Biochemist: The target is a DUF6883 domain-containing protein from an unclassified Methylobacterium.

Target sequence, possibly a single domain: MRIQGEKIVGYLLNPMHPKGGSKAKFLLRFGFTAGQPNILADALVDHYVSAPDVQMIFDAVGSRRIVCEGPIKGVDGREPWIRSVWLIEEDLYGRLLTVIPLPARRNASS

Starting nanobody sequence: DVQLVESGGGLVQPGGSLRLSCAASESISRISVLAWYRQGPGEQRELVAVILNNGDTNYADSVKGRFTISRDNAKNMVYLLMSNLRPEDTAVYYCNRFLLDPWGQGTQVTVSS

In silico complex, binder last:
Amino acid sequence: MRIQGEKIVGYLLNPMHPKGGSKAKFLLRFGFTAGQPNILADALVDHYVSAPDVQMIFDAVGSRRIVCEGPIKGVDGREPWIRSVWLIEEDLYGRLLTVIPLPARRNASS
Amino acid sequence: DVQLVESGGGLVQPGGSLRLSCAASESISRISVLAWYRQGPGEQRELVAVILNNGDTNYADSVKGRFTISRDNAKNMVYLLMSNLRPEDTAVYYCNRFLLDPWGQGTQVTVSS
Repeated sequence: MRIQGEKIVGYLLNPMHPKGGSKAKFLLRFGFTAGQPNILADALVDHYVSAPDVQMIFDAVGSRRIVCEGPIKGVDGREPWIRSVWLIEEDLYGRLLTVIPLPARRNASS
Repeated sequence: DVQLVESGGGLVQPGGSLRLSCAASESISRISVLAWYRQGPGEQRELVAVILNNGDTNYADSVKGRFTISRDNAKNMVYLLMSNLRPEDTAVYYCNRFLLDPWGQGTQVTVSS
């Protein structure tokens, strides 16, 4: 998995970003900070590894994506649910595209 | 911290079958995506098959209809059943969590008469 630092600092943890500001406000509430971007990066990888809901998606041009829905462990110990989207690159690394907050979920595995 | 160890490779004739095994050091029941890869002589590593935790599978075009990936969460095992093997299937085969480092040593499969 590959997460670029500018994605974290400039988008995911930037509350002033034109399109990502609400996502940043969400993540900042759970204790992630732009000063320690590796903490969010590690939490996103852990979320991917154990996400209970995973789908592979092909777009019209043949790009492959993985969409994961599951908890992310916040710095403060809370575990909000997110959707993460990863692009499968030709060198077999997943590049993080975005993170979307989800409504609170019960952990009802079936 | 999960270690994945591949086994079951060997020498087989064209048209033959093999089952590769991948033993995990910890429970795989919560691992969302598991995969088999291969790397042939002088080639780049390529994806062979993927299995999601819901049982969904995906295969490289070159192996569709011949290879089957499966997982046994109770035994912490991932399998690759290979049938109708061809010389171009000759490679070192790797089992791993999908898109994650590090890689194991792999298991050699050689398809030759």

Structural biologist: All the structures and binding outcomes here are computed, and none has been measured.

Biochemist: Numbering sequentially along each chain, the first mutant changes the nanobody's arginine 97 to lysine and phenylalanine 98 to tryptophan, both in CDR3. What happens?

Structural biologist: It is expected to be a weaker binder. Originally, Arg97 grazes the target's Val49, while Phe98 rests against Ile66 and Ile88 and hydrogen-bonds through its backbone to Tyr48. The mutant cannot be placed reliably. Tryptophan may be too bulky, but either mutation could be responsible.

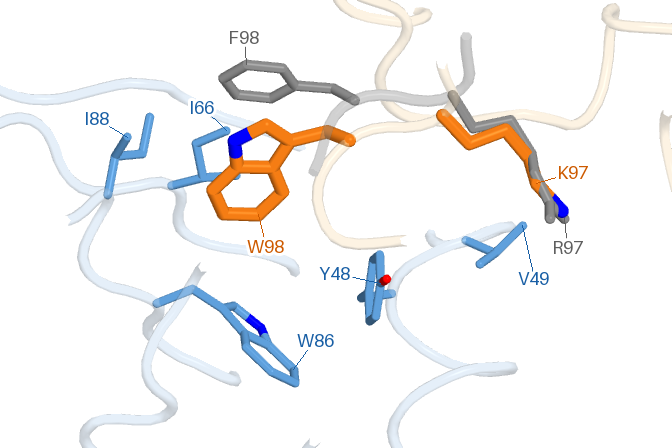
Arginine 97 to lysine and phenylalanine 98 to tryptophan near target Tyr48, Val49, Ile66 and Ile88, with old side chains gray, new ones orange and target residues blue. Here and below, any dashes link polar atoms that lie close in one sampled model; only those that persist from model to model count as bonds in the text.

Biochemist: What about serine 32 to isoleucine, in CDR1?

Structural biologist: Computed binding goes down sharply. Ser32 hydrogen-bonds to the backbone of the target's Tyr48 and Val49, and with isoleucine the docking becomes uncertain. The starting design may depend on that small hydroxyl-bearing side chain.

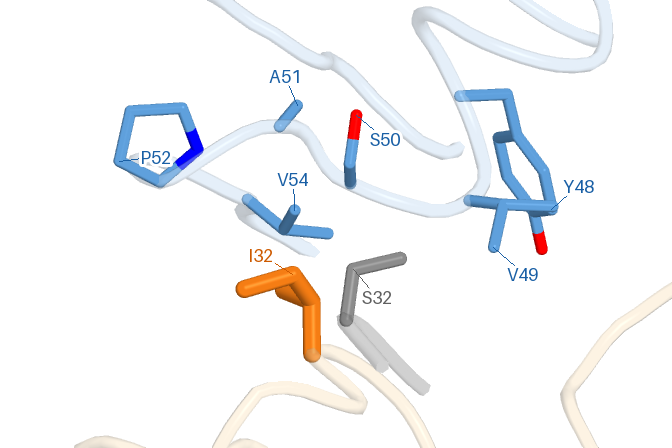
Serine 32 to isoleucine beside target Tyr48, Val49 and Ala51.

Biochemist: And serine 32 to histidine, with asparagine 58 to histidine in CDR2?

Structural biologist: That is expected to hurt badly. No dependable arrangement emerges to replace Ser32's hydrogen bonds or Asn58's faint contact with the target's Met56 and Phe58. Losing the serine could explain it, though the mutation at 58 may contribute.

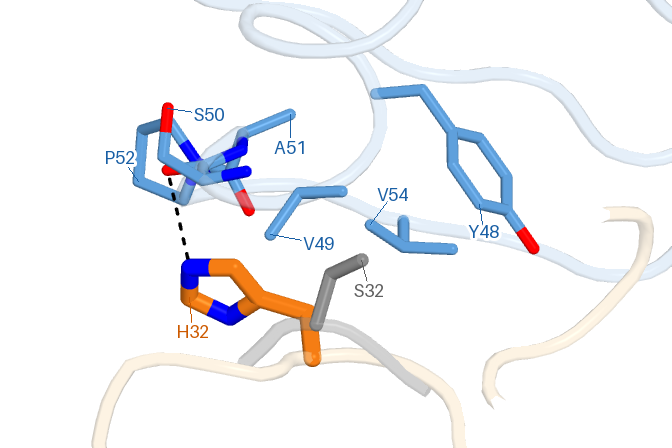
Serine 32 to histidine beside target Tyr48, Val49 and Ala51.

Biochemist: How does isoleucine 31 to tyrosine fare, in CDR1?

Structural biologist: It is expected to be a weaker binder. Ile31 only brushes the target's Val49, yet the tyrosine mutant has no trustworthy placement. Losing so little contact hardly explains that, so perhaps the ring is hard to accommodate.

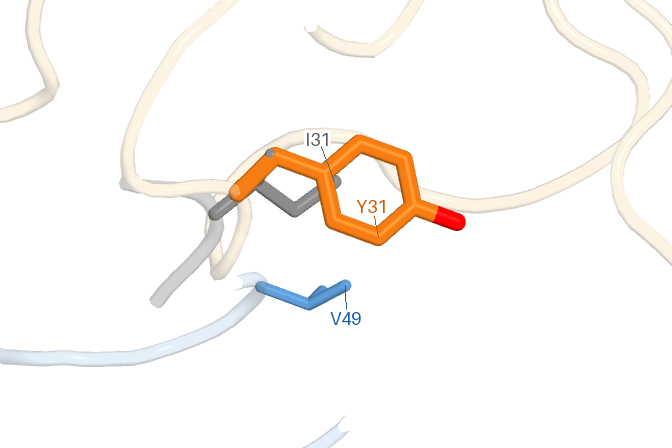
Isoleucine 31 to tyrosine near target Val49.

Biochemist: What does phenylalanine 98 to leucine do?

Structural biologist: Computed binding goes up, making this the best design so far. Leu98 keeps the backbone hydrogen bond to the target's Tyr48 and the contact with Ile66, but gives up Ile88. Elsewhere, the nanobody's Val50 and Asn58 settle against target Met56, and framework Arg45 meets Leu92. A smaller hydrophobic side chain may let the whole surface seat better.

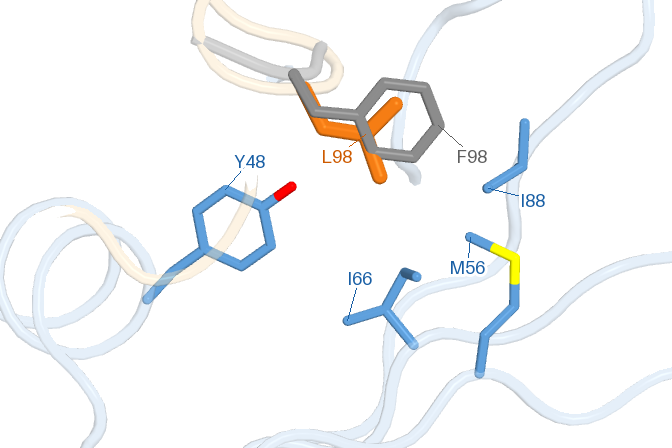
Phenylalanine 98 to leucine among target Tyr48, Met56, Ile66 and Ile88.

Biochemist: With Leu98 kept, what about isoleucine 31 to tryptophan plus asparagine 54 to tyrosine in CDR2?

Structural biologist: The pair is expected to hurt. Trp31 skims the target's Val49, just as isoleucine does. Tyr54 trades a marginal contact with Val54 for a hydrogen bond to the backbone of Pro52, and the nanobody's Arg97 gains a backbone bond to Tyr48. Those gains don't explain the decline, so we drop both mutations.

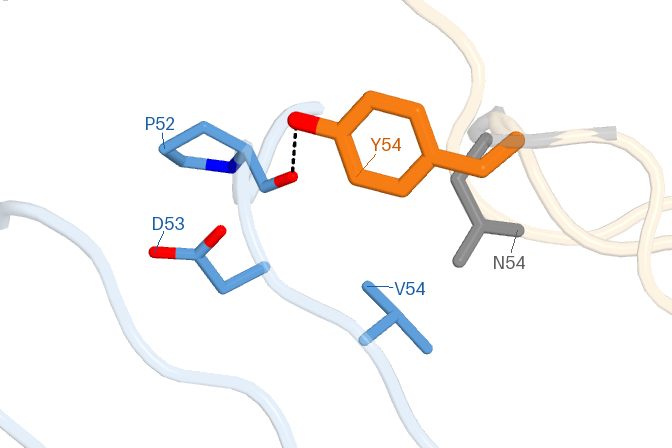
Asparagine 54 to tyrosine beside target Pro52, Asp53 and Val54.

Biochemist: And aspartate 101 to phenylalanine, in CDR3?

Structural biologist: Computed binding is about the same. Phe101 lies against the target's Tyr93, which aspartate hardly reaches, but the nanobody's Leu100 loses contact with Tyr48. The gain and loss may cancel, and Asp101 stays.

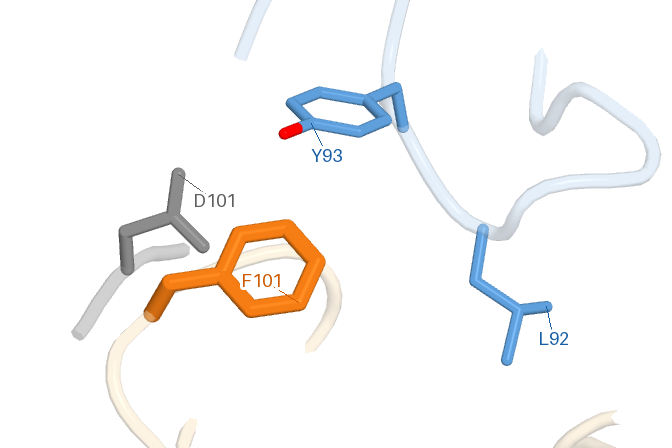
Aspartate 101 to phenylalanine beside target Leu92 and Tyr93.

Biochemist: What comes of leucine 99 to lysine, in the same loop?

Structural biologist: It is expected to be a much weaker binder. Leu99 nestles among the target's Met1, Ile88, Leu92 and Gly94, with a backbone hydrogen bond to Met1. With lysine, the complex cannot be modelled convincingly. Burying a charge in this greasy patch probably costs too much, since it must shed water to get there.

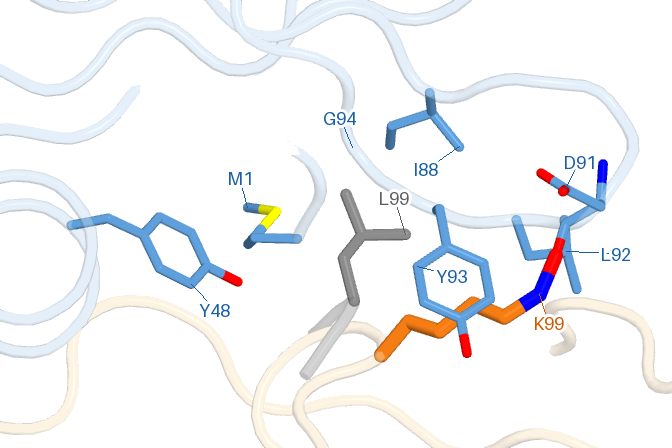
Leucine 99 to lysine among target Met1, Ile88, Leu92 and Gly94.

Biochemist: How about tyrosine 59 to alanine in CDR2, with leucine 100 to tyrosine in CDR3?

Structural biologist: Computed binding goes down. Neither residue at 59 makes lasting contact with the target. Leu100 sits against the target's Met1 and Tyr48, whereas Tyr100 merely grazes Val45. That lost packing is the likelier cause, although Ala59 could affect the nanobody's own structure.

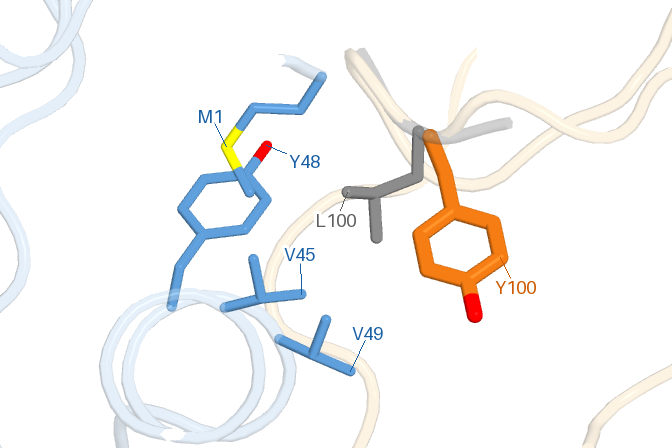
Leucine 100 to tyrosine near target Met1, Val45, Tyr48 and Val49.

Biochemist: And asparagine 58 to tyrosine together with aspartate 101 to arginine?

Structural biologist: They are expected to help, and both join Leu98 in the best design so far. Tyr58 keeps asparagine's contacts with the target's Met56 and Phe58 and adds a hydrogen bond to the Met56 backbone. Arg101 lies along Tyr93, which aspartate scarcely meets, and hydrogen-bonds to the backbone of Asp91 and Leu92. This mutant alone cannot divide the credit.

Other contacts shift too. The nanobody's Ser32 moves its hydrogen bond from target Tyr48 to Ala51, Asn53 loses its bond to Ala51, and Leu99 stops resting against Met1.

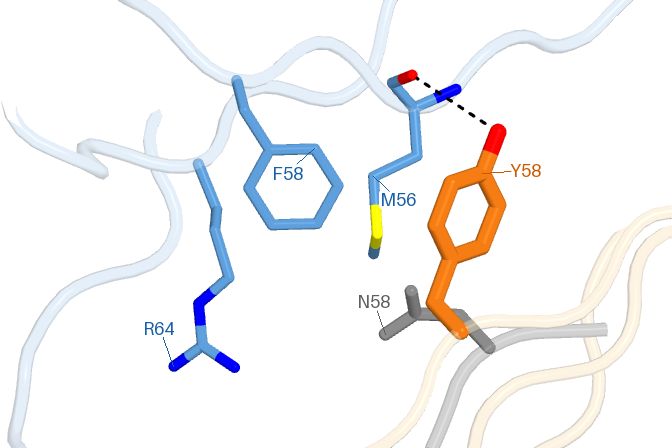
Asparagine 58 to tyrosine beside target Met56, Phe58 and Arg64.

Biochemist: From that design, what does leucine 100 to glutamate do?

Structural biologist: It is expected to hurt. Leucine's packing against the target's Met1 and Tyr48 gives way to glancing contact with Tyr48 and Val49, although the nanobody's Leu99 regains Met1. A carboxylate seems poorly suited to these largely nonpolar neighbors.

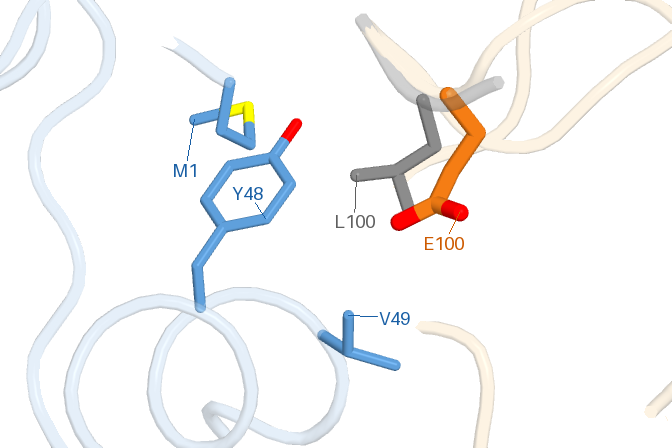
Leucine 100 to glutamate near target Met1, Tyr48 and Val49.

Biochemist: What about returning tyrosine 58 to asparagine while changing leucine 100 to tyrosine?

Structural biologist: Computed binding goes down steeply. Asn58 still meets the target's Met56 and Phe58, but without the hydrogen bond. Tyr100 contacts Tyr48 and Val49 and leaves Met1, which the nanobody's Leu99 picks up. Arg101 also loses its bond to target Leu92. The cost may be spread across both loops.

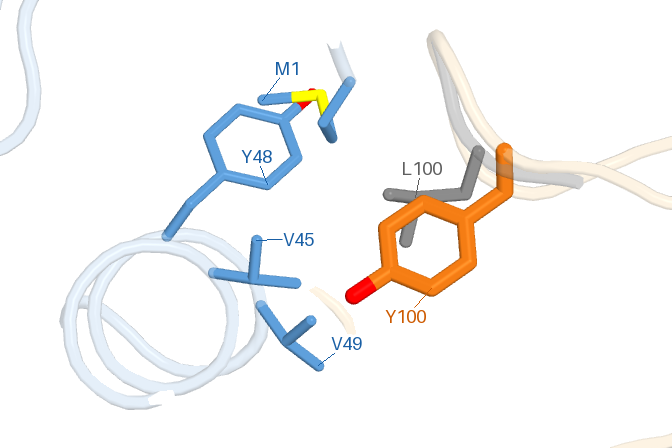
Leucine 100 to tyrosine with target Met1, Val45, Tyr48 and Val49.

Biochemist: How does leucine 98 to isoleucine compare?

Structural biologist: It is expected to be a weaker binder. Ile98 keeps the same contacts with the target's Tyr48 and Ile66. However, the nanobody's Leu99 moves from target Leu92 to Tyr48, and Arg101 loses its hydrogen bond to Leu92. Isoleucine branches closer to the backbone, which may nudge the rest of CDR3 out of position.

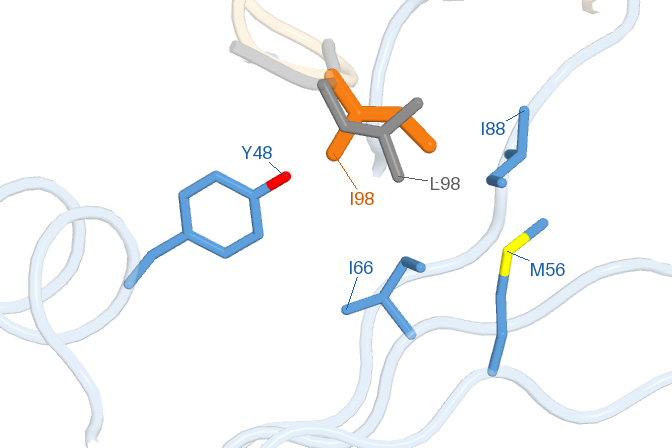
Leucine 98 to isoleucine among target Tyr48, Met56, Ile66 and Ile88.

Biochemist: And serine 32 to valine?

Structural biologist: Computed binding hardly changes, so serine stays. Val32 keeps the contact with the target's Val54 and loses the hydrogen bond to Ala51. Isoleucine's large penalty belongs to the starting design, where Ser32 bonds to Tyr48 and Val49. The position may matter less now that its contacts have shifted.

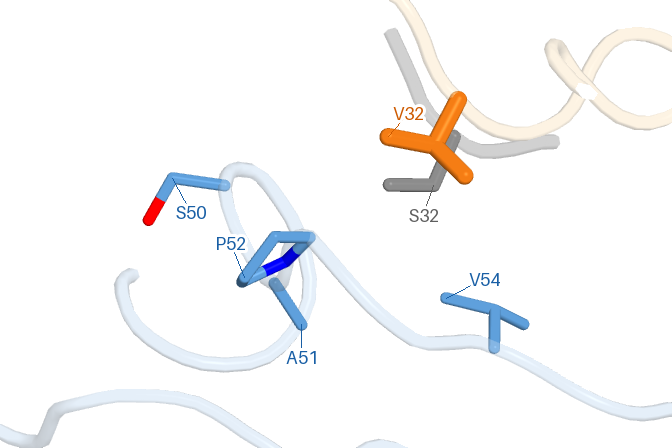
Serine 32 to valine beside target Ala51, Pro52 and Val54.

Biochemist: What happens with tyrosine 58 to methionine and leucine 100 to tyrosine?

Structural biologist: They are expected to hurt substantially. Met58 still touches the target's Met56, but loses the hydrogen bond and the contact with Phe58. Tyr100 exchanges Met1 and Tyr48 for Val49, while the nanobody's Leu99 gains Met1 and loses Leu92. Every mutant with Tyr100 fares worse, though each carries another mutation, so its share is uncertain.

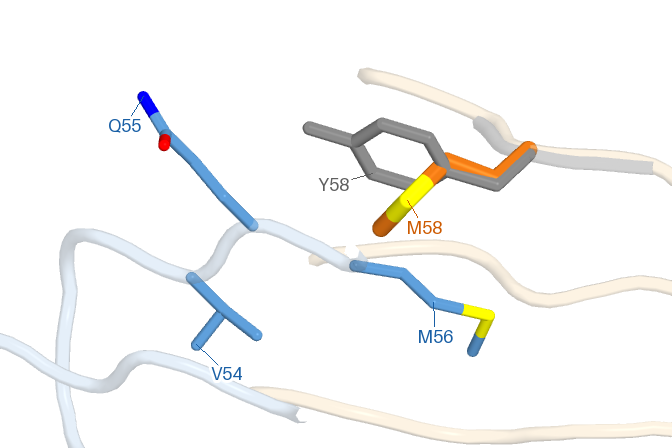
Tyrosine 58 to methionine near target Val54, Gln55 and Met56, with the old nanobody laid onto the new pose.

Biochemist: What about serine 32 to methionine?

Structural biologist: It is expected to bind about as well, and we keep serine. Met32 leans on the target's Pro52, replacing the bond to Ala51 and the contact with Val54. As with valine, that hydrogen bond appears dispensable in this design.

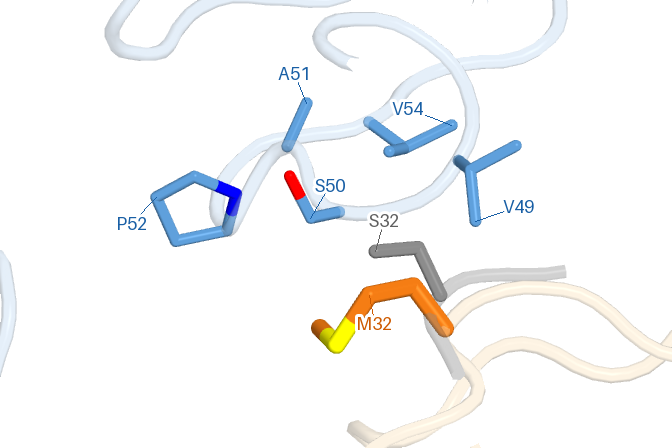
Serine 32 to methionine beside target Ala51, Pro52 and Val54.

Biochemist: And valine 50 to isoleucine, in CDR2?

Structural biologist: Computed binding holds steady. Both side chains rest against the target's Met56, and the nanobody's Leu99 gains contact with Tyr93. The extra carbon seems to fit without adding much, so Val50 remains.

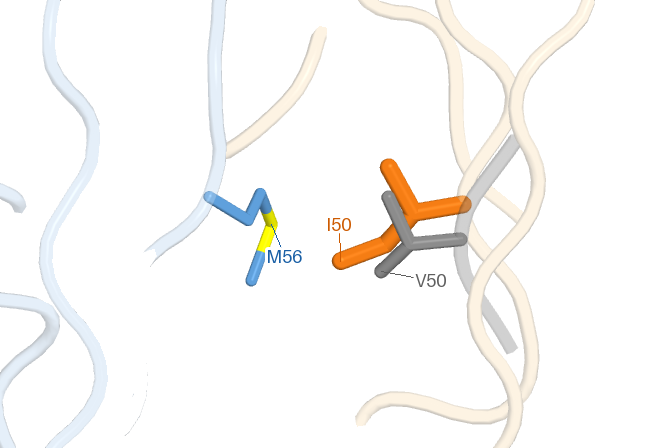
Valine 50 to isoleucine beside target Met56.

Biochemist: How does isoleucine 31 to asparagine turn out?

Structural biologist: It is expected to be a stronger binder, and becomes the best design so far. Ile31 has no persistent target contact by now, whereas Asn31 hydrogen-bonds to the backbone of the target's Ser50 and fits against Ser50, Ala51 and Pro52. The nanobody's Asn53 regains its bond to Ala51 as Ser32 loses its own, and Leu52 reaches target Gln55. A compact amide probably suits this exposed backbone better than a large ring does.

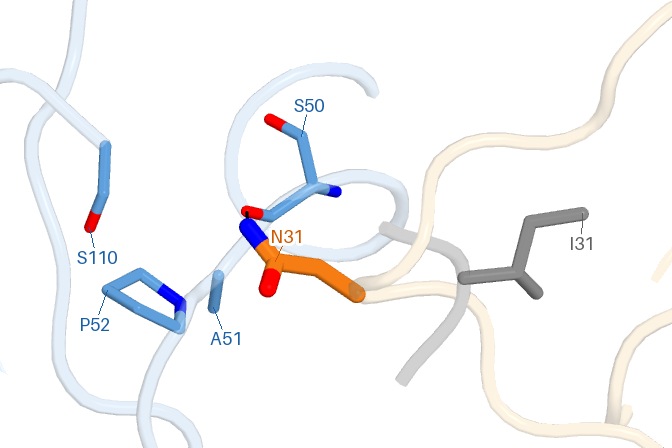
Isoleucine 31 to asparagine beside target Ser50, Ala51 and Pro52.

Biochemist: With Asn31 in place, what about returning arginine 101 to aspartate?

Structural biologist: Computed binding goes down, so arginine stays. Asp101 makes no sustained contact, forfeiting the hydrogen bonds to the target's Asp91 and Leu92 and the packing against Tyr93. This isolates a contribution from Arg101. Arginine likely works because it is long and can donate hydrogen bonds to backbone carbonyls, which aspartate cannot. Phenylalanine cannot either, and earlier reaches Tyr93 without predicted benefit.

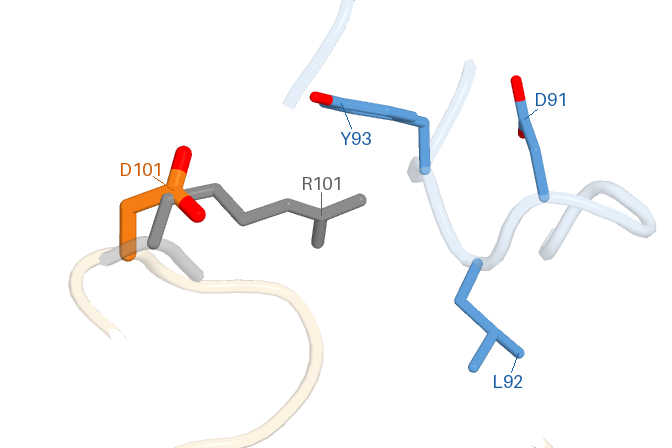
Arginine 101 to aspartate near target Asp91, Leu92 and Tyr93.

Biochemist: Which design is best overall?

Structural biologist: The one carrying isoleucine 31 to asparagine, asparagine 58 to tyrosine, phenylalanine 98 to leucine and aspartate 101 to arginine. It is expected to be a much stronger binder than the starting nanobody, although confidence in its modelled interface is only moderate.

Final sequence: DVQLVESGGGLVQPGGSLRLSCAASESISRNSVLAWYRQGPGEQRELVAVILNNGDTYYADSVKGRFTISRDNAKNMVYLLMSNLRPEDTAVYYCNRLLLRPWGQGTQVTVSS

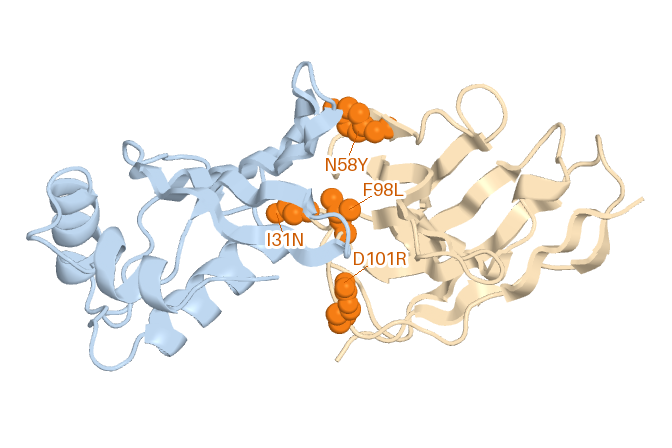
The whole final complex, with the target pale blue, the nanobody pale orange and side chains that differ from the start as orange spheres.

Biochemist: So what does this target want from a binder?

Structural biologist: The predictions favor a hydrophobic center with hydrogen bonds to the target's backbone around it. In CDR3, leucines suit that center: Leu98 against the target's Ile66, with a backbone bond to Tyr48; Leu99 against Ile88 and Leu92; and Leu100 against Met1, Tyr48 and Val49. Framework Tyr37 and Arg45 also cover target Leu92.

Around that, they favor a long hydrogen-bond donor, Arg101, for the target's Asp91 and Leu92, and compact polar residues, Asn31 and Asn53, for the stretch from Ser50 to Pro52. The nanobody's Val50 and Tyr58 cover target Met56, with Tyr58 also meeting Phe58, though the tyrosine's benefit is never isolated. Position 50 tolerates isoleucine, and position 32 accepts valine or methionine once Leu98, Tyr58 and Arg101 are present.

The predictions argue against lysine at 99, glutamate at 100, aspartate at 101, phenylalanine or isoleucine at 98, and tyrosine at 31. Tryptophan at 31 or 98 and tyrosine at 100 also look unfavorable, though they appear only alongside other mutations.